A histidine in a loop, close to an aspartate on a strand, marked the site where a nanobody was modelled against a Streptomyces anti-sigma factor antagonist. All structures and outcomes here came from prediction, and none from experiment.

Target: MITVDVQHRGGTVLLGATGELGEYAGESLRAAVDGVPVGVRDLLVDLHGVPVMDRDGLLNHLDAHRRAERRGLRVLVTGWQPQPQQCMADIAGVPGARNATGEWYAVAGFRKLIEQRANHARHSADFTAGWLPST

Starting nanobody: QVQLVESGGGLVRTGGSLRLSCAASGSIFNSYHMKWYRQAPGLQREWIATITRQGKTYYASSVEGRFTGSRENEETVYLYLNNLEPEDTAVYYCEVFVREEFEDYWGQGTQVTVSS

In silico complex, binder last:
Amino acid sequence: MITVDVQHRGGTVLLGATGELGEYAGESLRAAVDGVPVGVRDLLVDLHGVPVMDRDGLLNHLDAHRRAERRGLRVLVTGWQPQPQQCMADIAGVPGARNATGEWYAVAGFRKLIEQRANHARHSADFTAGWLPST
Amino acid sequence: QVQLVESGGGLVRTGGSLRLSCAASGSIFNSYHMKWYRQAPGLQREWIATITRQGKTYYASSVEGRFTGSRENEETVYLYLNNLEPEDTAVYYCEVFVREEFEDYWGQGTQVTVSS
């Protein structure tokens, strides 16, 4: 079960997530994104309260992220916890090191998922480059 | 401002057990998730356990089945280290994130040394 706390601060909405990021998180995350008012430019997602995530949870997070970007929001994610970072590294096929904080793996795994989505974009006329990395 | 103090470290033989404590200023552990980390010399800090404010526990695979975390009360949590091995030698830290302040708080650490 995940709970999402929403705070409005000028041009920024802060989503504070708490609990487990799993298969049931999708509706809560979509509702929070859909509830962001017109005129907001930035969405900060705080995951410090999320100690556990599985594959379904990651997919729900990525879907919500894409949904926010399609609404023109700049999405900033912070506070990835160690187990969620390991989950992303495992899914992306990046070997884990026992003594790392996990943030390195989360970044590597996230980039690989973005690359996979970019490759799908080359084969689909419907996909936009709006969320692709611009490095 | 949150202060965390670890204690209970020491020298034990392989196969031995220890109980670590993390004491907090105030009633922190009813409001925030707490994490245990360790750092061996020359290595990066490693997450090992999380104790949620509801008392649920999660463990790194390297320690699951051997280490057990629990919350004693709003000011104290424990980590029970069982079947210790030389590779468990490290400084052990407790950590909390206080969302209202957007701040991480760390203890000073307690040394665990496991001899052959």

Numbering ran sequentially along each chain, and all mutations were in the binder. In the starting design, the first baseline, binder F97 rested on that histidine, target H48, while binder R99 formed a salt bridge with the aspartate, target D46.

## Candidate 1

The mutations were H33->I + Q54->N + F97->Y. H33 had packed on target G49 and hydrogen-bonded to its backbone, F97 had touched target H48, and Q54 had no stable partner. Predicted affinity declined from the baseline. No reliable pose emerged, leaving the cause open.

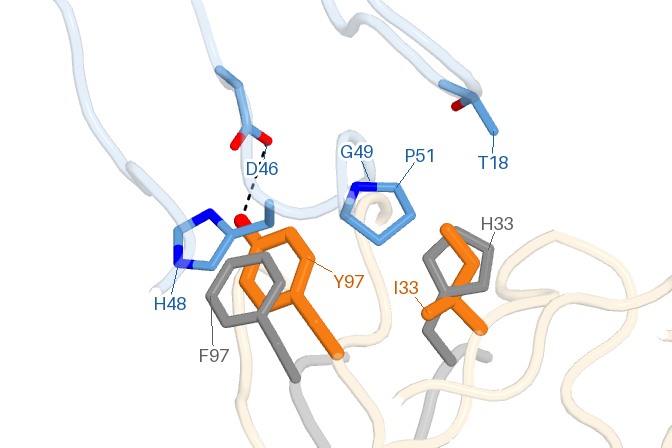
H33->I + F97->Y near target H48 and G49, with old side chains gray, new ones orange and target residues blue. Dashes in these pictures mark polar contacts in a single prediction; the text goes by what most predictions agree on, which may be fewer bonds.

## Candidate 2

R53->G + Y58->F + F97->L altered a grazing contact with target T18, a tyrosine that hydrogen-bonded to target E20 and packed on P51 and V52, and the ring against target H48. The variant showed a predicted affinity loss. Its placement was uncertain, though phenylalanine necessarily lacked the hydroxyl that had reached E20.

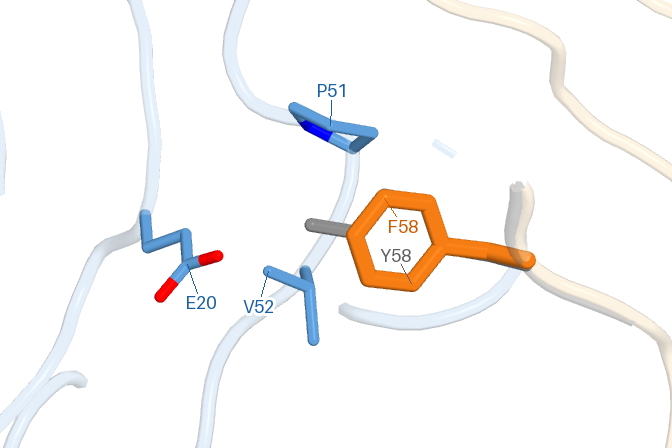
Y58->F laid onto the earlier pose, beside target E20, P51 and V52.

## Candidate 3

H33->G + F97->Y + E103->R changed the residues on target G49 and H48, plus a glutamate without lasting contacts. The computed outcome for binding was a decline. The complex was poorly defined; glycine may have left too little to cover G49.

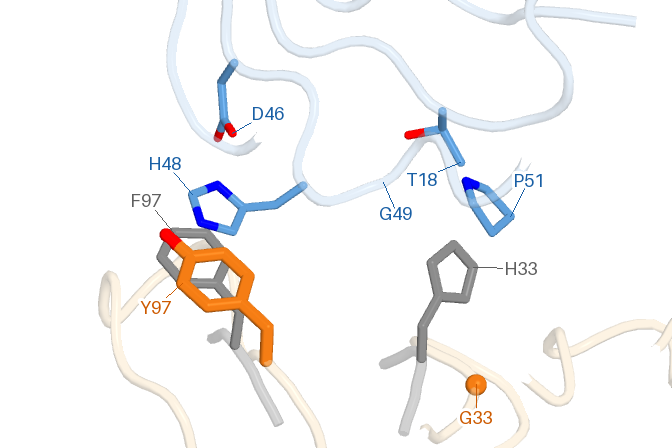
H33->G + F97->Y near target H48 and G49.

## Candidate 4

R53->T + Y58->M + R99->Y replaced the residue brushing target T18, the ring on target P51 and V52, and the arginine. Besides pairing with target D46, R99 had packed on G16 and hydrogen-bonded to T18 and the A17 backbone. Modelled affinity fell below the baseline, without a dependable pose. Neutral tyrosine probably could not reproduce that charged network.

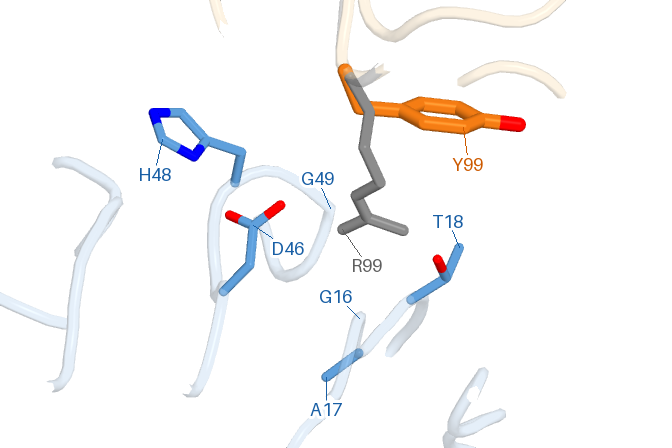
R99->Y laid onto the earlier pose, near target G16, A17, T18 and D46.

## Candidate 5

In K35->D + F97->M + F102->L, the lysine had hydrogen-bonded to target Q81, F97 had lain on target H48, and F102 had skimmed target D46, H48 and T78. The prediction was an affinity loss. No pose was trustworthy, but a short, negative aspartate seemed ill suited to the lysine's job.

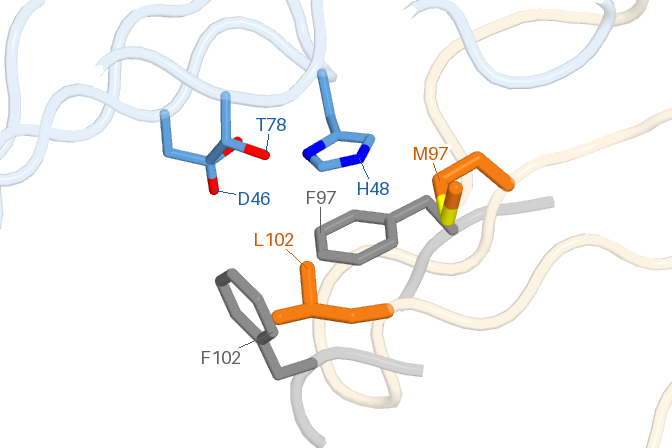
F97->M + F102->L near target D46, H48 and T78.

## Candidate 6

T52->D + Q54->N + F97->Y changed a threonine just reaching target P51, an unengaged glutamine and the ring on target H48. Binding was predicted to weaken. The binder found no settled position, perhaps because a charge fitted poorly near the nonpolar proline.

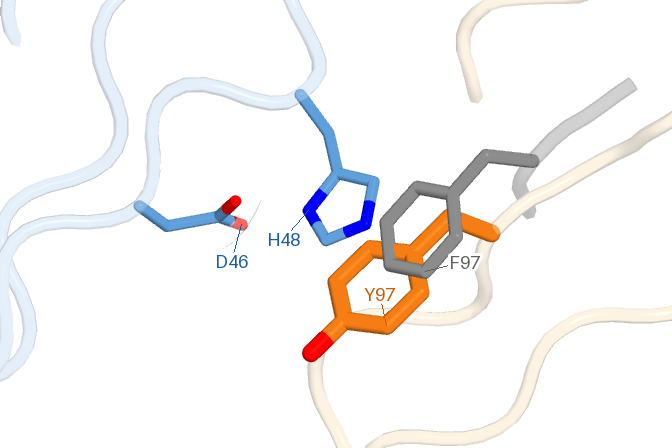
F97->Y beside target D46 and H48.

## Candidate 7

H33->Y + F97->Y + F102->L altered the contacts with target G49 and H48 and the light touch on target D46 and T78. Expected affinity dropped relative to the baseline. With no credible pose, contacts offered no explanation.

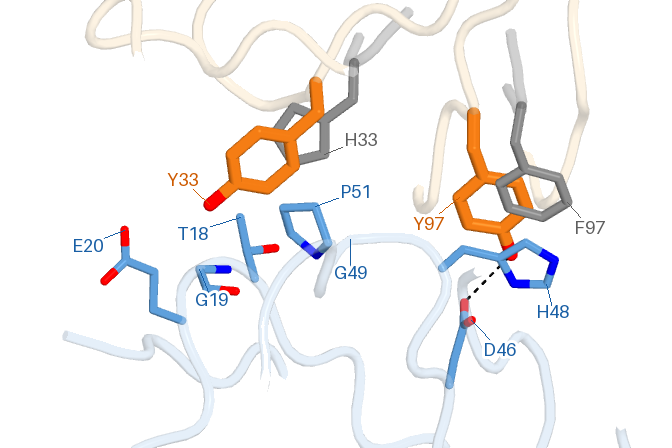
H33->Y + F97->Y near target D46, H48 and G49.

## Candidate 8

The mutations were N30->D + H33->I + T52->L. N30 had no regular partner, H33 had bonded to the backbone of target G49, and T52 had grazed target P51. The variant gave a large predicted affinity gain and became the baseline.

The pose shifted. I33 packed on target G49 without the hydrogen bond, L52 packed on target T18, and D30 stayed free. Binder K35 gained a hydrogen bond to the backbone of target H48, and binder F102 settled on target D46. Binder K56 and Y58 lost their salt bridge and hydrogen bond, respectively, to target E20. Nonpolar packing may have seated the binder better, though H33->I had also appeared in candidate 1 and could not take the credit alone.

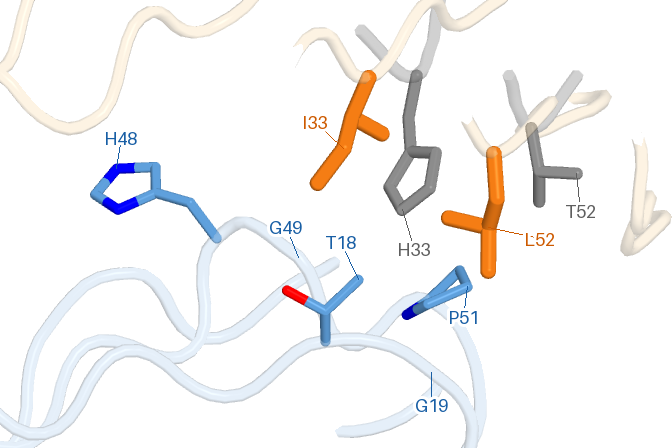
H33->I + T52->L near target T18, G49 and P51.

## Candidate 9

T50->V + L52->A + F102->I changed three packing residues: T50 on target P51, L52 on target T18, and F102 across target L44, D46, H48 and T78. The computed outcome was a steep decline in binding. The pose became unreliable, plausibly because the smaller side chains at 52 and 102 covered less surface.

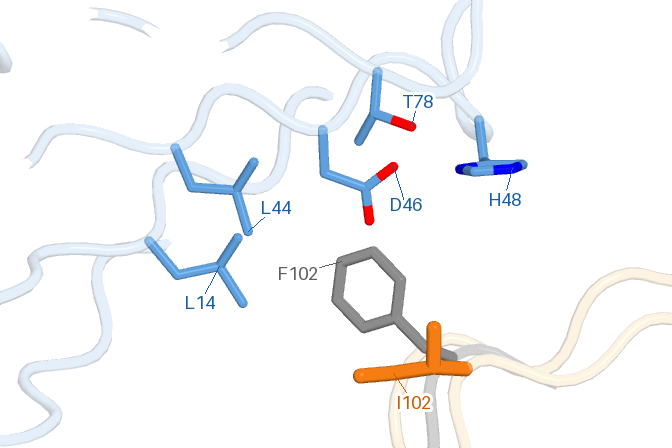
F102->I near target L44, D46, H48 and T78.

## Candidate 10

K35->R + F97->I + F102->Y replaced the lysine bonded to target H48 and Q81 and both rings touching H48. Predicted affinity fell far below the baseline, and no convincing complex formed. Arginine kept the charge but may have been too bulky for the lysine's bonding geometry.

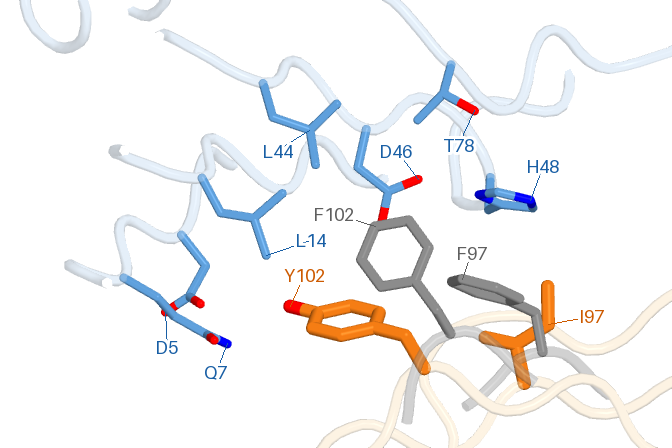
F97->I + F102->Y laid onto the earlier pose, near target D46, H48 and T78.

## Candidate 11

S31->G + R53->P + F102->Y changed two residues without steady contacts and the ring spanning target L44, D46, H48 and T78. Predicted affinity was roughly at parity, so the baseline stayed.

Y102 packed on target H48 and hydrogen-bonded to T78, while binder K56 and Y58 regained their polar links to target E20. Those bonds may only have offset the ring's reduced packing. Tyrosine's tolerance here pointed toward the other mutations in candidate 10.

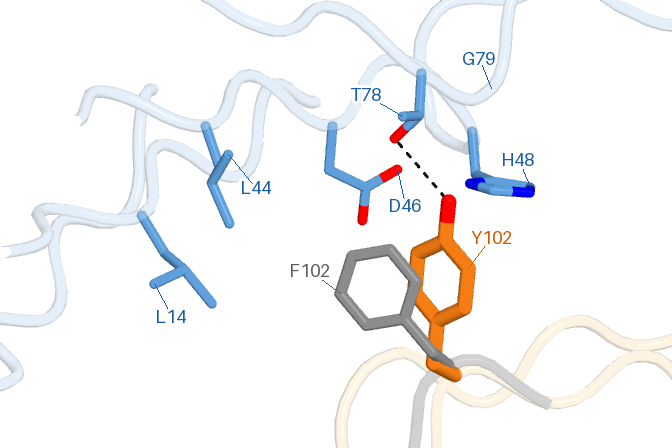
F102->Y near target L44, D46, H48 and T78.

## Candidate 12

L52->N + F97->Y + R99->T altered the packing on target T18 and H48 and the arginine paired with target D46. Modelled binding declined sharply. No pose held up; threonine presumably lacked both the reach and the charge that D46 favored.

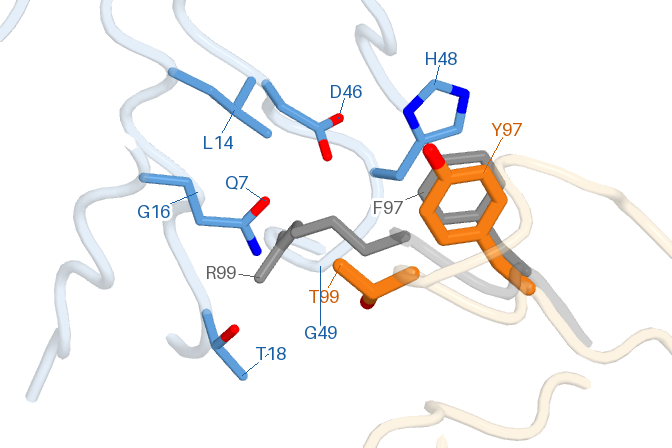
F97->Y + R99->T laid onto the earlier pose, near target T18, D46 and H48.

## Candidate 13

In Y58->F + R99->K + E100->D, Y58 had packed on target E20, P51 and V52, R99 had linked target A17, T18 and D46, and E100 had brushed target R9. Computed affinity dropped far from the baseline, with the placement unresolved. Lysine preserved the charge, so arginine's flat group of several hydrogen-bond donors may have mattered too.

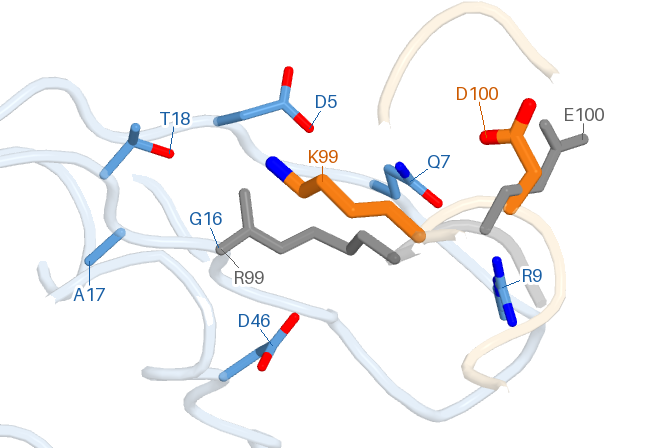
R99->K + E100->D near target R9, A17, T18 and D46.

## Candidate 14

Q54->N + F97->Y + D104->S changed the ring on target H48 and two residues with no persistent contacts. The variant showed a predicted affinity gain and became the baseline.

Y97 packed on and hydrogen-bonded to both target D46 and H48. N54 and S104 stayed unengaged, and binder F102 left target T78. The added hydroxyl plausibly suited this polar pair while the ring preserved packing. Yet every earlier candidate carrying F97->Y had lost, so any benefit apparently depended on the surrounding sequence.

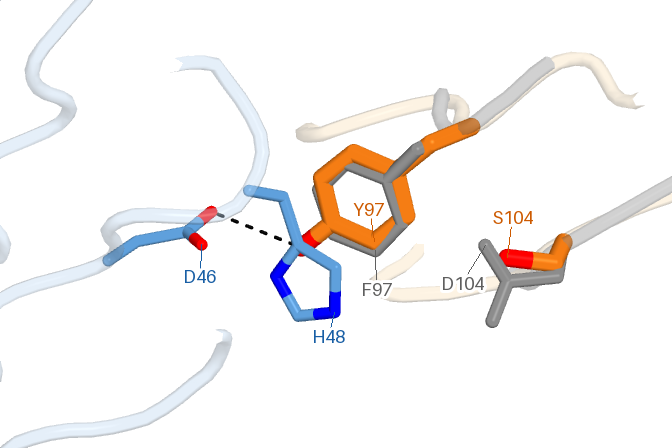
F97->Y + D104->S, with target D46 and H48.

## Candidate 15

I33->L + L52->Q + R99->N replaced the residues packed on target G49 and T18 and the arginine bridging to target D46. The expected outcome was much weaker binding. The model gave no firm pose; losing the salt bridge and a nonpolar contact together was a likely cause.

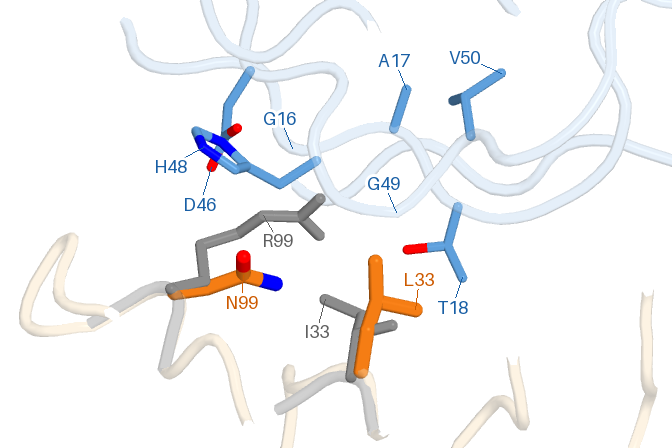
I33->L + R99->N laid onto the earlier pose, near target T18, D46 and G49.

## Candidate 16

K35->S + R99->F + F102->N changed the partners of target H48 and Q81, of target A17, T18 and D46, and of target L14 and L44, respectively. Predicted affinity sank well below the baseline. The pose was indeterminate, probably because two polar anchors and a hydrophobic cover vanished at once.

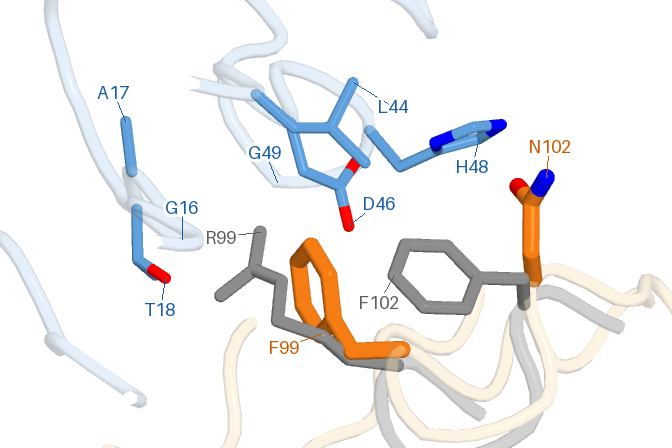
R99->F + F102->N laid onto the earlier pose, near target T18, L44 and D46.

## Candidate 17

F29->S + Y32->H + E100->A changed two CDR1 residues lacking steady contacts and a glutamate at the fringe of target R9. The prediction was an affinity gain, making this the baseline. S29 and H32 remained unengaged and A100 only grazed R9, so contacts did not explain it.

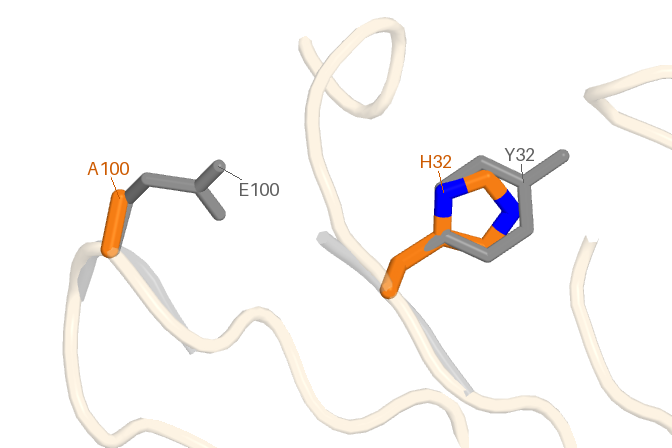
Y32->H + E100->A, with no target residue close enough to draw.

## What the predictions favored

Candidate 17 was the best overall, with a confidently modelled interface and far better predicted binding than the start. It carried the mutations of candidates 8, 14 and 17.

Final nanobody: QVQLVESGGGLVRTGGSLRLSCAASGSISDSHIMKWYRQAPGLQREWIATILRNGKTYYASSVEGRFTGSRENEETVYLYLNNLEPEDTAVYYCEVYVRAEFESYWGQGTQVTVSS

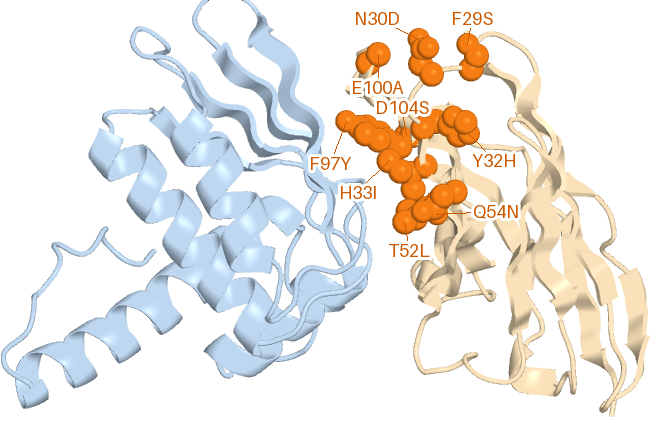
The final complex, target pale blue and binder pale orange, with side chains changed from the start as orange spheres.

The predictions favored a polar core: arginine at binder 99 for target A17, T18 and D46, lysine at 35 for target Q81 and the H48 backbone, and, in this background, tyrosine at 97 for target D46 and H48.

Around it they favored close packing, with isoleucine at binder 33 on target G49, leucine at 52 on target T18, and an aromatic ring at 102, finally phenylalanine over target L14, L44 and D46. Binder W47, T50 and Y58 surrounded target P51. Polar bonds to target E20 appeared dispensable.

Mutations always came in groups, so individual blame remained inferred. Still, the predictions argued against replacing binder R99 or K35, even with the same charge, against changing Y58, against small or polar residues at 52, and against removing the ring at 97 or 102.